# Side-chain swaps in a minibinder against an AbiEii/AbiGii toxin family protein

Target, a bacterial nucleotidyl transferase of the AbiEii/AbiGii toxin family: MPKTNSYLDLVGLLSKDLESHGFRPTLVGGMALVLMGSPRVTNDFDFLVSLKDLLVDTVVEVLYKHGFQLISKFNEKREVLRTIDNPRIAAARLNMDKPASAYFYHPQTELKVDLLFDFPFPASEVAGRALEIKVKHYTFRVASRDDLIRMKEIAYSDRKSASDAQDLEFLKGTIK

Starting minibinder, 72 residues: MERVEIEAPDQEAAIRILQERLVARGFPPNQGAHVVPSAPGEYDVLVIYRLPGAPPDDFEPRPYRLRLRVRR

This is the structural model for those sequences.
Amino acid sequence: MPKTNSYLDLVGLLSKDLESHGFRPTLVGGMALVLMGSPRVTNDFDFLVSLKDLLVDTVVEVLYKHGFQLISKFNEKREVLRTIDNPRIAAARLNMDKPASAYFYHPQTELKVDLLFDFPFPASEVAGRALEIKVKHYTFRVASRDDLIRMKEIAYSDRKSASDAQDLEFLKGTIK
Amino acid sequence: MERVEIEAPDQEAAIRILQERLVARGFPPNQGAHVVPSAPGEYDVLVIYRLPGAPPDDFEPRPYRLRLRVRR
Repeated sequence: MPKTNSYLDLVGLLSKDLESHGFRPTLVGGMALVLMGSPRVTNDFDFLVSLKDLLVDTVVEVLYKHGFQLISKFNEKREVLRTIDNPRIAAARLNMDKPASAYFYHPQTELKVDLLFDFPFPASEVAGRALEIKVKHYTFRVASRDDLIRMKEIAYSDRKSASDAQDLEFLKGTIK
Repeated sequence: MERVEIEAPDQEAAIRILQERLVARGFPPNQGAHVVPSAPGEYDVLVIYRLPGAPPDDFEPRPYRLRLRVRR
């Protein structure tokens, strides 16, 4: 079988490697909601990472080691149109633009990983309040319910999406 | 990996039908899922649920290869 395995292994190993470098990756967004028991369907893994005393170059090196490439363009349907295959060019782009987040794409699995750089809150503070949740044999740091509510309220106020409203309803009114 | 074929108007509906079928087969309710495309009309889906009796922070993923047949 040419396509080798569950992309859960890919994300689990990436998360462990990011942790080993001190980025303190914390799952947020749709996948964090799934791990809180939400019936949500999602297509990204969103990690909040700390760049406090660390270089974005190092984060890029880790992502590229695991087969991810920085996404430089999406089409109108949010399909990946272009990635940057050279990690040094990707790092230079991020150092120049200093964006709040960056999207990475793994071509063999079509998996997307979003990294949020201390945004909208300091990653170290969110990680300090986070939960550890086990999926198979991988342990993920997952943002607390309160932090997920805070993040989702910001997103909802900006865009008023129905999915954000449903996510808030789940977070505020559900059984743990 | 289990293969499933579902007739539905779109991918979102197909995954909801998959989730409902799993509950009907005795899987726990309140399942979430992660999805990536794998080919035209095909998706790799991880259905994620907490097993009954397991610790509340322990989840089980189940992979599916889903083929969508668009209903007209």

The site had two main parts. The binder's second strand paired with the target loop at Arg40 and Thr42 through backbone hydrogen bonds, while side chains from the binder's sheet covered target Tyr7, Met31 and Val34. A binder loop spanning residues 57 to 61 ran along the target from Ile133 to Lys136. All structures and binding changes described here came from computation, and none was checked by experiment.

## Round 1: H34F

The H34F swap left predicted binding essentially unchanged. On the binder's second strand, His34 sat among target Tyr7, Met31 and Phe45 and hydrogen-bonded to target Tyr7 and the backbone of target Asp44. Phenylalanine gave up those bonds but reached target Leu111, so added nonpolar contact may have offset the loss. The starting design remained the parent sequence.

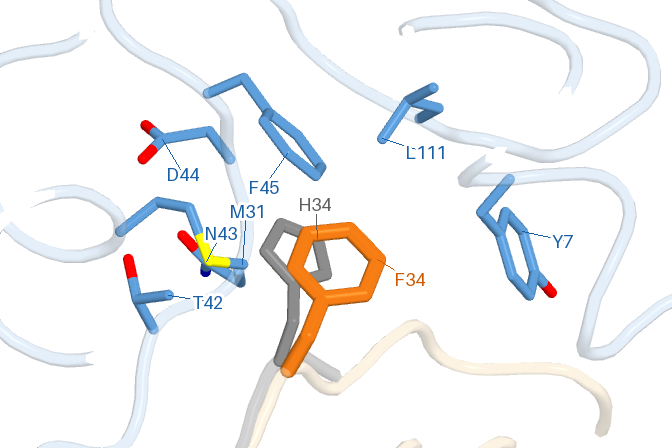
H34F with the old side chain in gray, the new one in orange, and target residues including Tyr7, Met31, Phe45 and Leu111 in blue. In every panel, a dashed line is a polar contact in that particular model; the discussion ignores those that don't recur across predictions.

## Round 2: D44N/L46F

With D44N/L46F, both on the third strand, the design was predicted to bind worse and was set aside. Binder residue 44 only grazed target Tyr7 in either form, while Phe46 kept leucine's contact with target Tyr7 and added Leu8. These contacts did not explain the decline, and neither swap was tested alone.

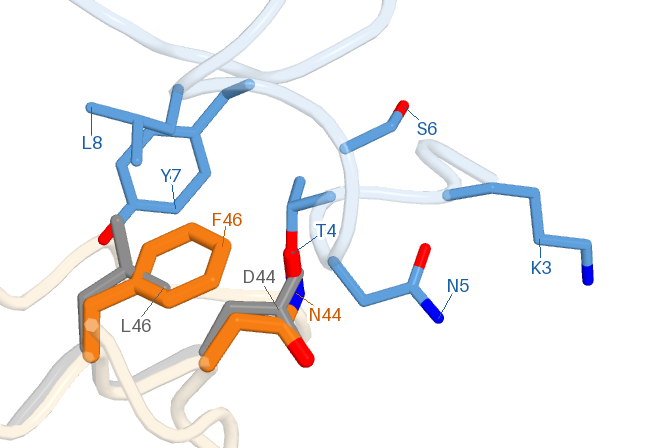
D44N and L46F beside the target stretch from Lys3 to Leu8.

## Round 3: Q31A

Q31A improved predicted binding and entered the parent sequence. This binder loop residue lay at the fringe of target Ser38 and Pro39 both before and after. Elsewhere, binder Gln19 gained a hydrogen bond to the backbone of target Pro39, so the shorter side chain may have helped indirectly, by letting the binder's helix settle against the target loop.

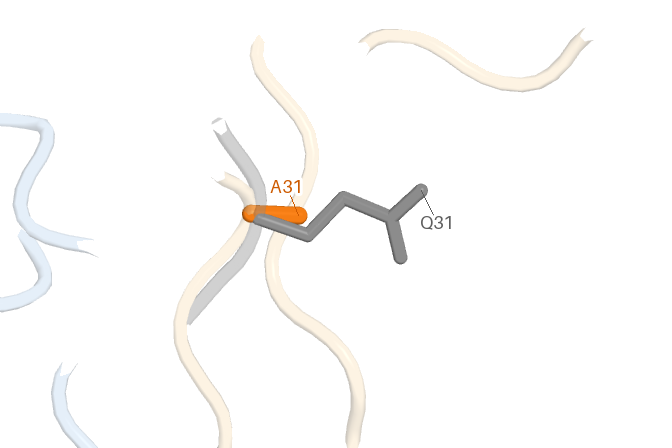
Q31A, with no target residue near enough to be drawn.

## Round 4: V45Y/D57L

Predicted binding was sharply reduced by V45Y/D57L, and the pair was dropped. Binder Val45, on the third strand, had no lasting target contact, whereas loop residue Asp57 lay against target Ile133 and paired with the Lys134 backbone. The variant could not be placed reliably on the target. Either a disturbed sheet or a reshaped loop could have been responsible.

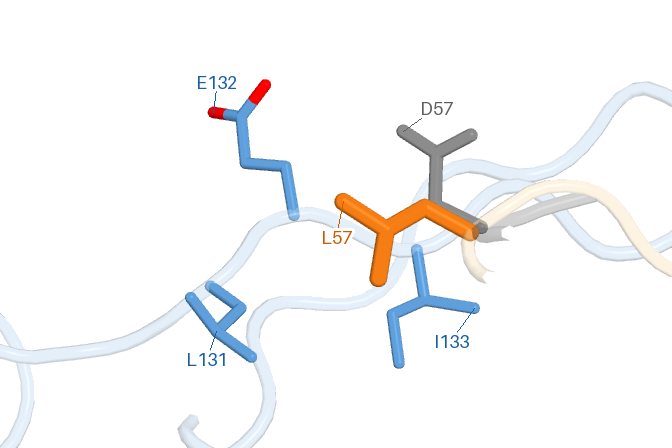
D57L with target Leu131, Glu132 and Ile133.

## Round 5: A31L

A31L made no appreciable difference to predicted binding, so alanine stayed. Leucine likewise only brushed target Ser38 and Pro39, and neighboring binder Gly32 lost its backbone hydrogen bond to target Ser38. Because leucine was tolerated, small size alone seemed unlikely to explain alanine's advantage over glutamine.

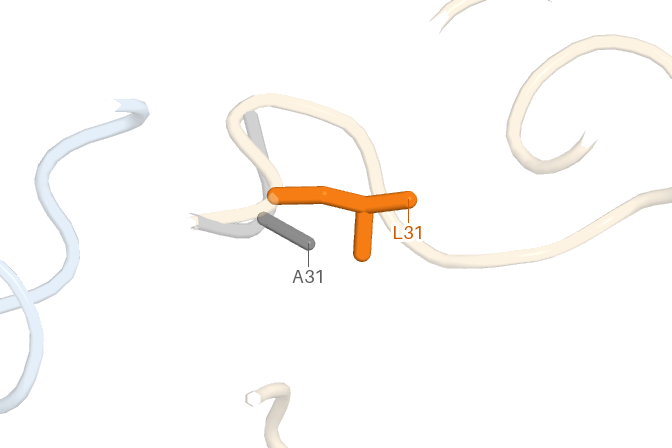
A31L, with no target residue within drawing range.

## Round 6: G32A/D58E

The G32A/D58E variant was predicted to bind far worse and was discarded. In the parent sequence, Gly32 paired with the backbone of target Ser38, and Asp58 rested against target Lys134. No dependable bound arrangement emerged for the variant. Glycine allows close approaches and backbone angles that alanine does not, which may have mattered at the start of the second strand, but D58E could also have contributed.

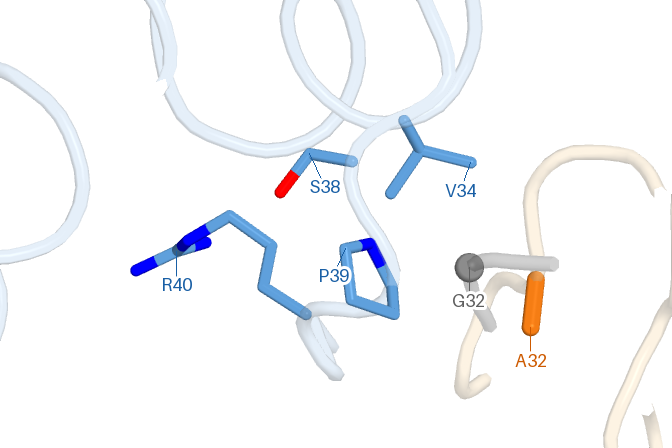
G32A with target Val34, Ser38, Pro39 and Arg40.

## Round 7: N30S

N30S reduced predicted binding and was not kept. Binder loop residue Asn30 had skimmed target Gly37, Ser38 and Pro39, while serine made firmer contact with Gly37 alone. The contacts offered no clear cause, although asparagine may have better supported the loop's shape.

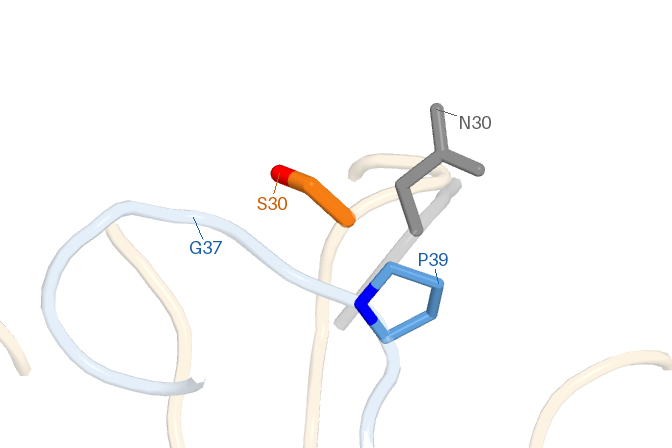
N30S near target Gly37 and Pro39.

## Round 8: F59Y

After F59Y, the design was predicted to bind worse, and the parent sequence stood. In the binder loop, Phe59 lay on a hydrophobic patch of target Leu35, Ile133 and Val135. Tyrosine preserved the backbone pairing with target Lys134 and Lys136 and added a hydrogen bond to the backbone of target Leu35, but lost the Val135 contact. The new bond may not have repaid the cost of moving a hydroxyl out of water.

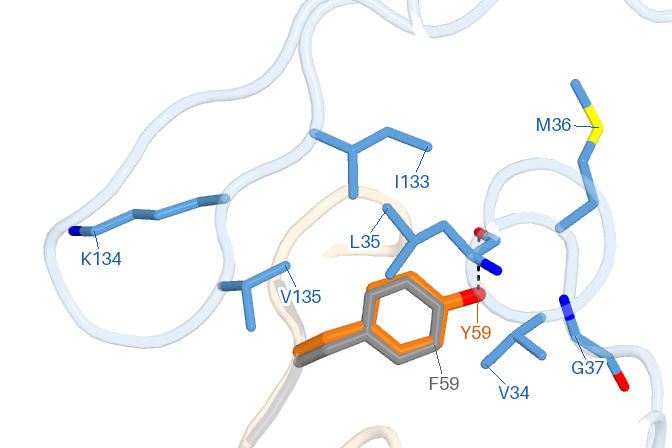
F59Y with target Val34 to Gly37 and Ile133 to Val135.

## Round 9: R50T

Predicted binding was reduced with R50T, so arginine was retained. Binder loop residue Arg50 made only glancing contact with target Leu35, and threonine made no consistent contact. Binder Phe59 and Pro61 found new partners, but binder Ile15 left target Val41, and hydrogen bonds to target Pro39 and Lys134 disappeared. Arginine may therefore have helped set the binder's overall position.

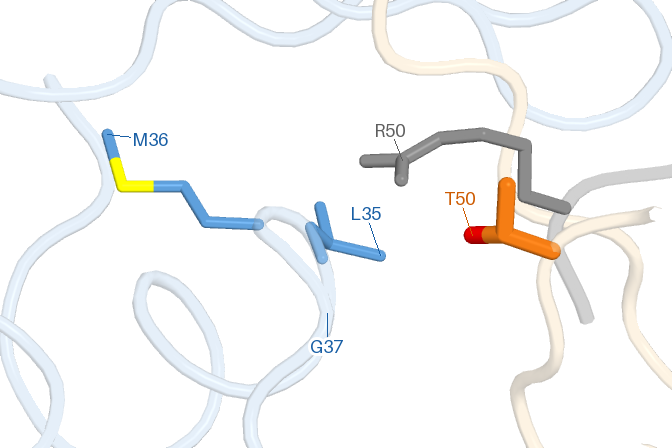
R50T beside target Leu35, Met36 and Gly37.

## Round 10: A33L/H34F

The A33L/H34F variant was predicted to bind better and became the parent sequence. Binder Leu33 kept the backbone pairing with target Arg40 and Thr42 and added hydrophobic contact with target Val41, which alanine had lacked. Binder Phe34 again exchanged histidine's hydrogen bonds for contact with target Leu111, and binder Asp44 hydrogen-bonded to target Tyr7. Since H34F alone had been neutral in the starting design, the gain probably came from leucine or from the combination.

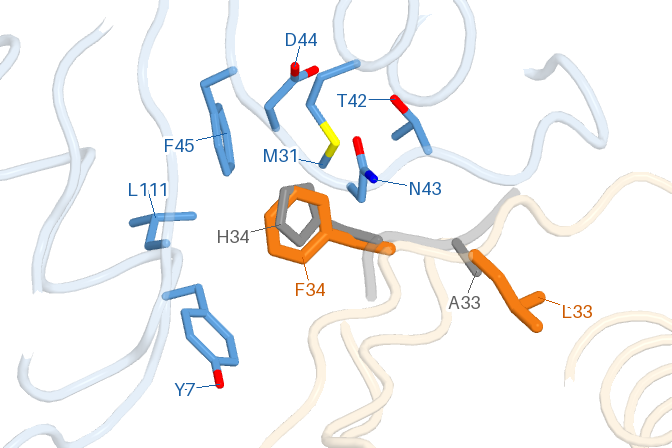
A33L and H34F with target residues including Tyr7, Met31, Thr42, Phe45 and Leu111.

## Round 11: E60D

E60D lowered predicted binding and was not carried forward. Binder loop residue Glu60 had rested against target Lys134, and aspartate did not hold that contact. The charge was the same, which suggested that glutamate's extra methylene was needed to reach the lysine.

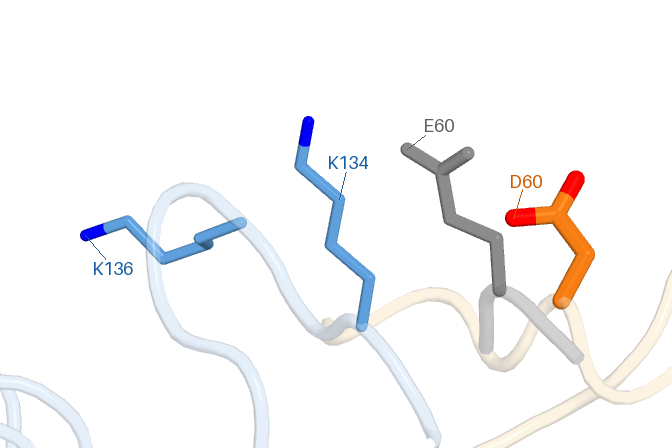
E60D with target Lys134 and Lys136.

## Round 12: A31F/F34Y

Together, A31F/F34Y greatly reduced predicted binding, and neither was kept. Binder Phe31 only skirted target Ser38 to Arg40, and binder Tyr34 touched the same target residues as phenylalanine had, so the contacts did not account for the drop. A hydroxyl in the partly hydrophobic pocket or a bulky ring in the loop could have been costly, but the two were not separated.

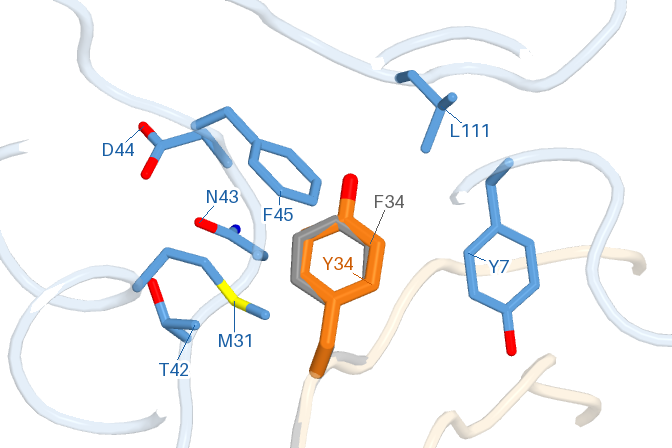
F34Y among target residues including Tyr7, Met31, Phe45 and Leu111.

## Round 13: Q19R/F59P

Predicted binding was improved by Q19R/F59P, and both swaps joined the parent sequence. On the binder's helix, Gln19 had by then only marginal contact with target Pro39 and Val41, whereas the longer arginine hydrogen-bonded to the Pro39 backbone. Binder Pro59 gave up phenylalanine's contacts with target Leu131 and Ile133 but still paired with the Lys134 backbone. Binder Val35 also gained contact with target Val41, and binder Ile48 with target Leu35. Arginine's reach, a loop stiffened by proline, or both could have produced the gain.

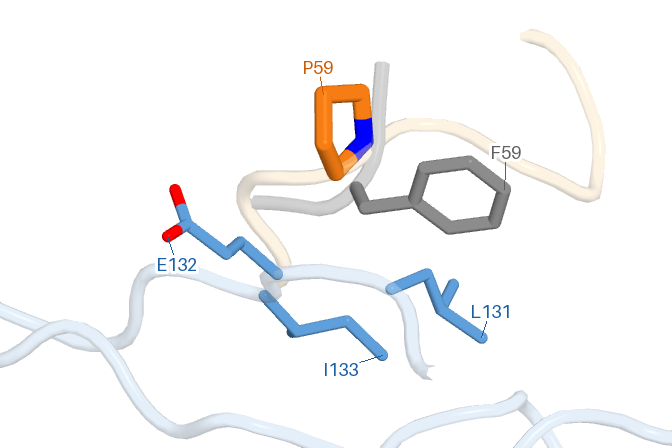
F59P beside target Leu131, Glu132 and Ile133.

## Round 14: V36L/P61L

With V36L/P61L, predicted binding was about the same, and the pair was not adopted. On the second strand, binder Leu36 kept valine's contact with target Tyr7 and traded target Glu110 for Asn43 and Leu111. In the loop, binder Pro61 had touched target Ile133, while leucine met target Leu35 and paired with the Lys134 backbone. Binder Ile48 lost its own contact with target Leu35, so the gains and losses may have canceled.

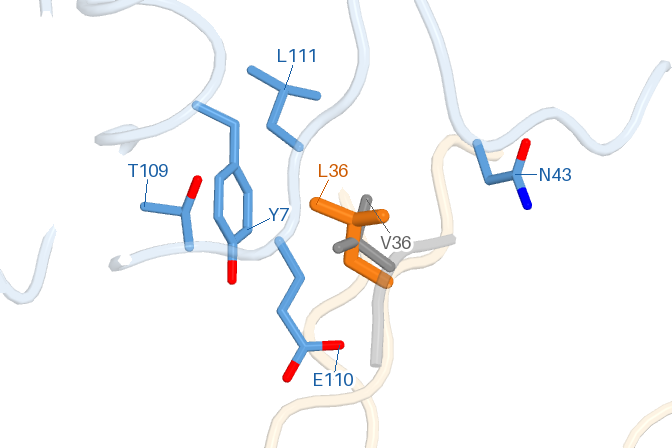
V36L with target Tyr7, Asn43 and Thr109 to Leu111.

## Round 15: I6V/P61L

The I6V/P61L variant was predicted to bind about as well as the parent sequence, which stayed in place. Binder residue 6, on the first strand, had no regular target contact in either form. Binder Leu61 again shifted from target Ile133 to Leu35 as binder Ile48 lost that contact, this time pairing with the backbones of target Lys134 and Lys136. Leucine thus appeared tolerated here, without evident benefit.

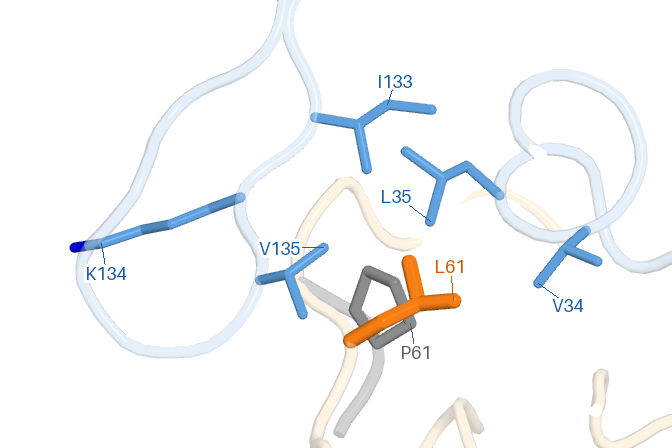
P61L with target Val34, Leu35 and Ile133 to Val135.

## Round 16: R62K/R71L

R62K/R71L left predicted binding effectively unchanged and was not taken up. Both positions were on the binder's fourth strand, and neither engaged the target consistently before or after, in keeping with the neutral result.

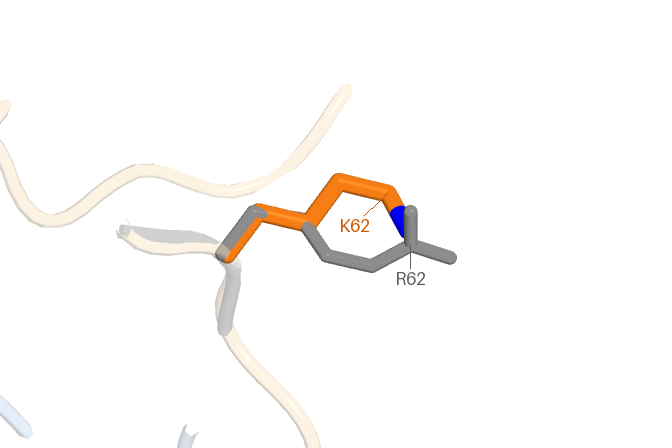
R62K, with no target residue close enough to show.

## Round 17: E60D

Repeated on the updated parent sequence, E60D gave a design predicted to bind worse, so glutamate stayed. Binder Glu60 lay against target Lys134, which aspartate scarcely reached, and binder Val35 lost contact with target Val41. As in round 11, side-chain length appeared to matter.

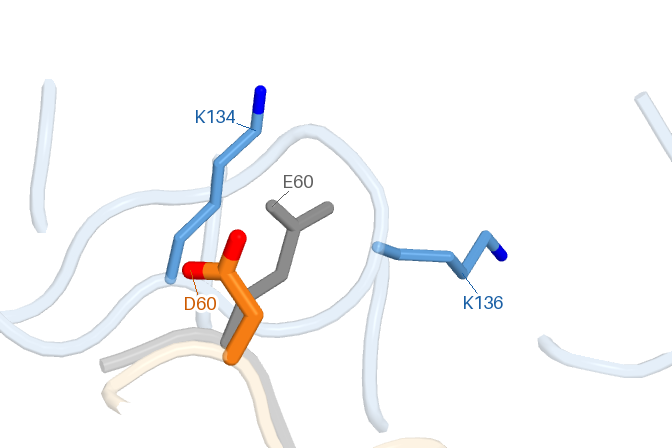
E60D next to target Lys134 and Lys136.

## The final design: Q19R/Q31A/A33L/H34F/F59P

The best design came from round 13 and included the swaps kept in rounds 3 and 10. It was predicted to bind far better than the starting design, and its interface was modelled with confidence.

Final sequence: MERVEIEAPDQEAAIRILRERLVARGFPPNAGLFVVPSAPGEYDVLVIYRLPGAPPDDPEPRPYRLRLRVRR

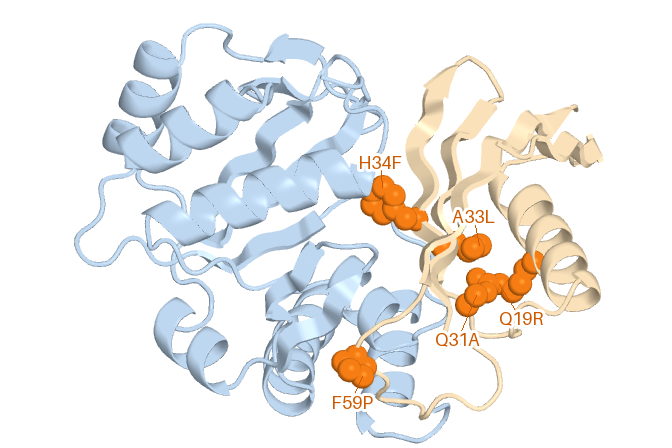
The whole final complex, with the target in pale blue, the binder in pale orange and the side chains that differ from the start as orange spheres.

## What this target wanted from a binder

The predictions favored a binder strand paired with target Arg40 and Thr42 and furnished with hydrophobic side chains: binder Leu33 and Val35 against target Val41, and Phe34 in the pocket of target Tyr7, Met31, Phae45 and Leu111, where histidine had served about as well in the starting design. Around this core, binder Val36, Asp44 and Leu46 surrounded target Tyr7, and binder Ile48 covered target Met31, Val34 and Leu35.

At the edges, the favored design used long polar side chains, with binder Arg19 and Arg50 reaching the backbones of target Pro39 and Leu35, and binder Glu60 reaching target Lys134. Its loop kept backbone pairing with target Lys134 and, with Arg19 present, needed no aromatic ring at position 59. Alanine or leucine suited binder position 31.

The predictions argued against the shortening swaps N30S, R50T and E60D, and against tyrosine at binder position 59. D44N/L46F was also unfavorable, and V45Y/D57L, G32A/D58E and A31F/F34Y were strongly so, although each of these was assessed only as a pair.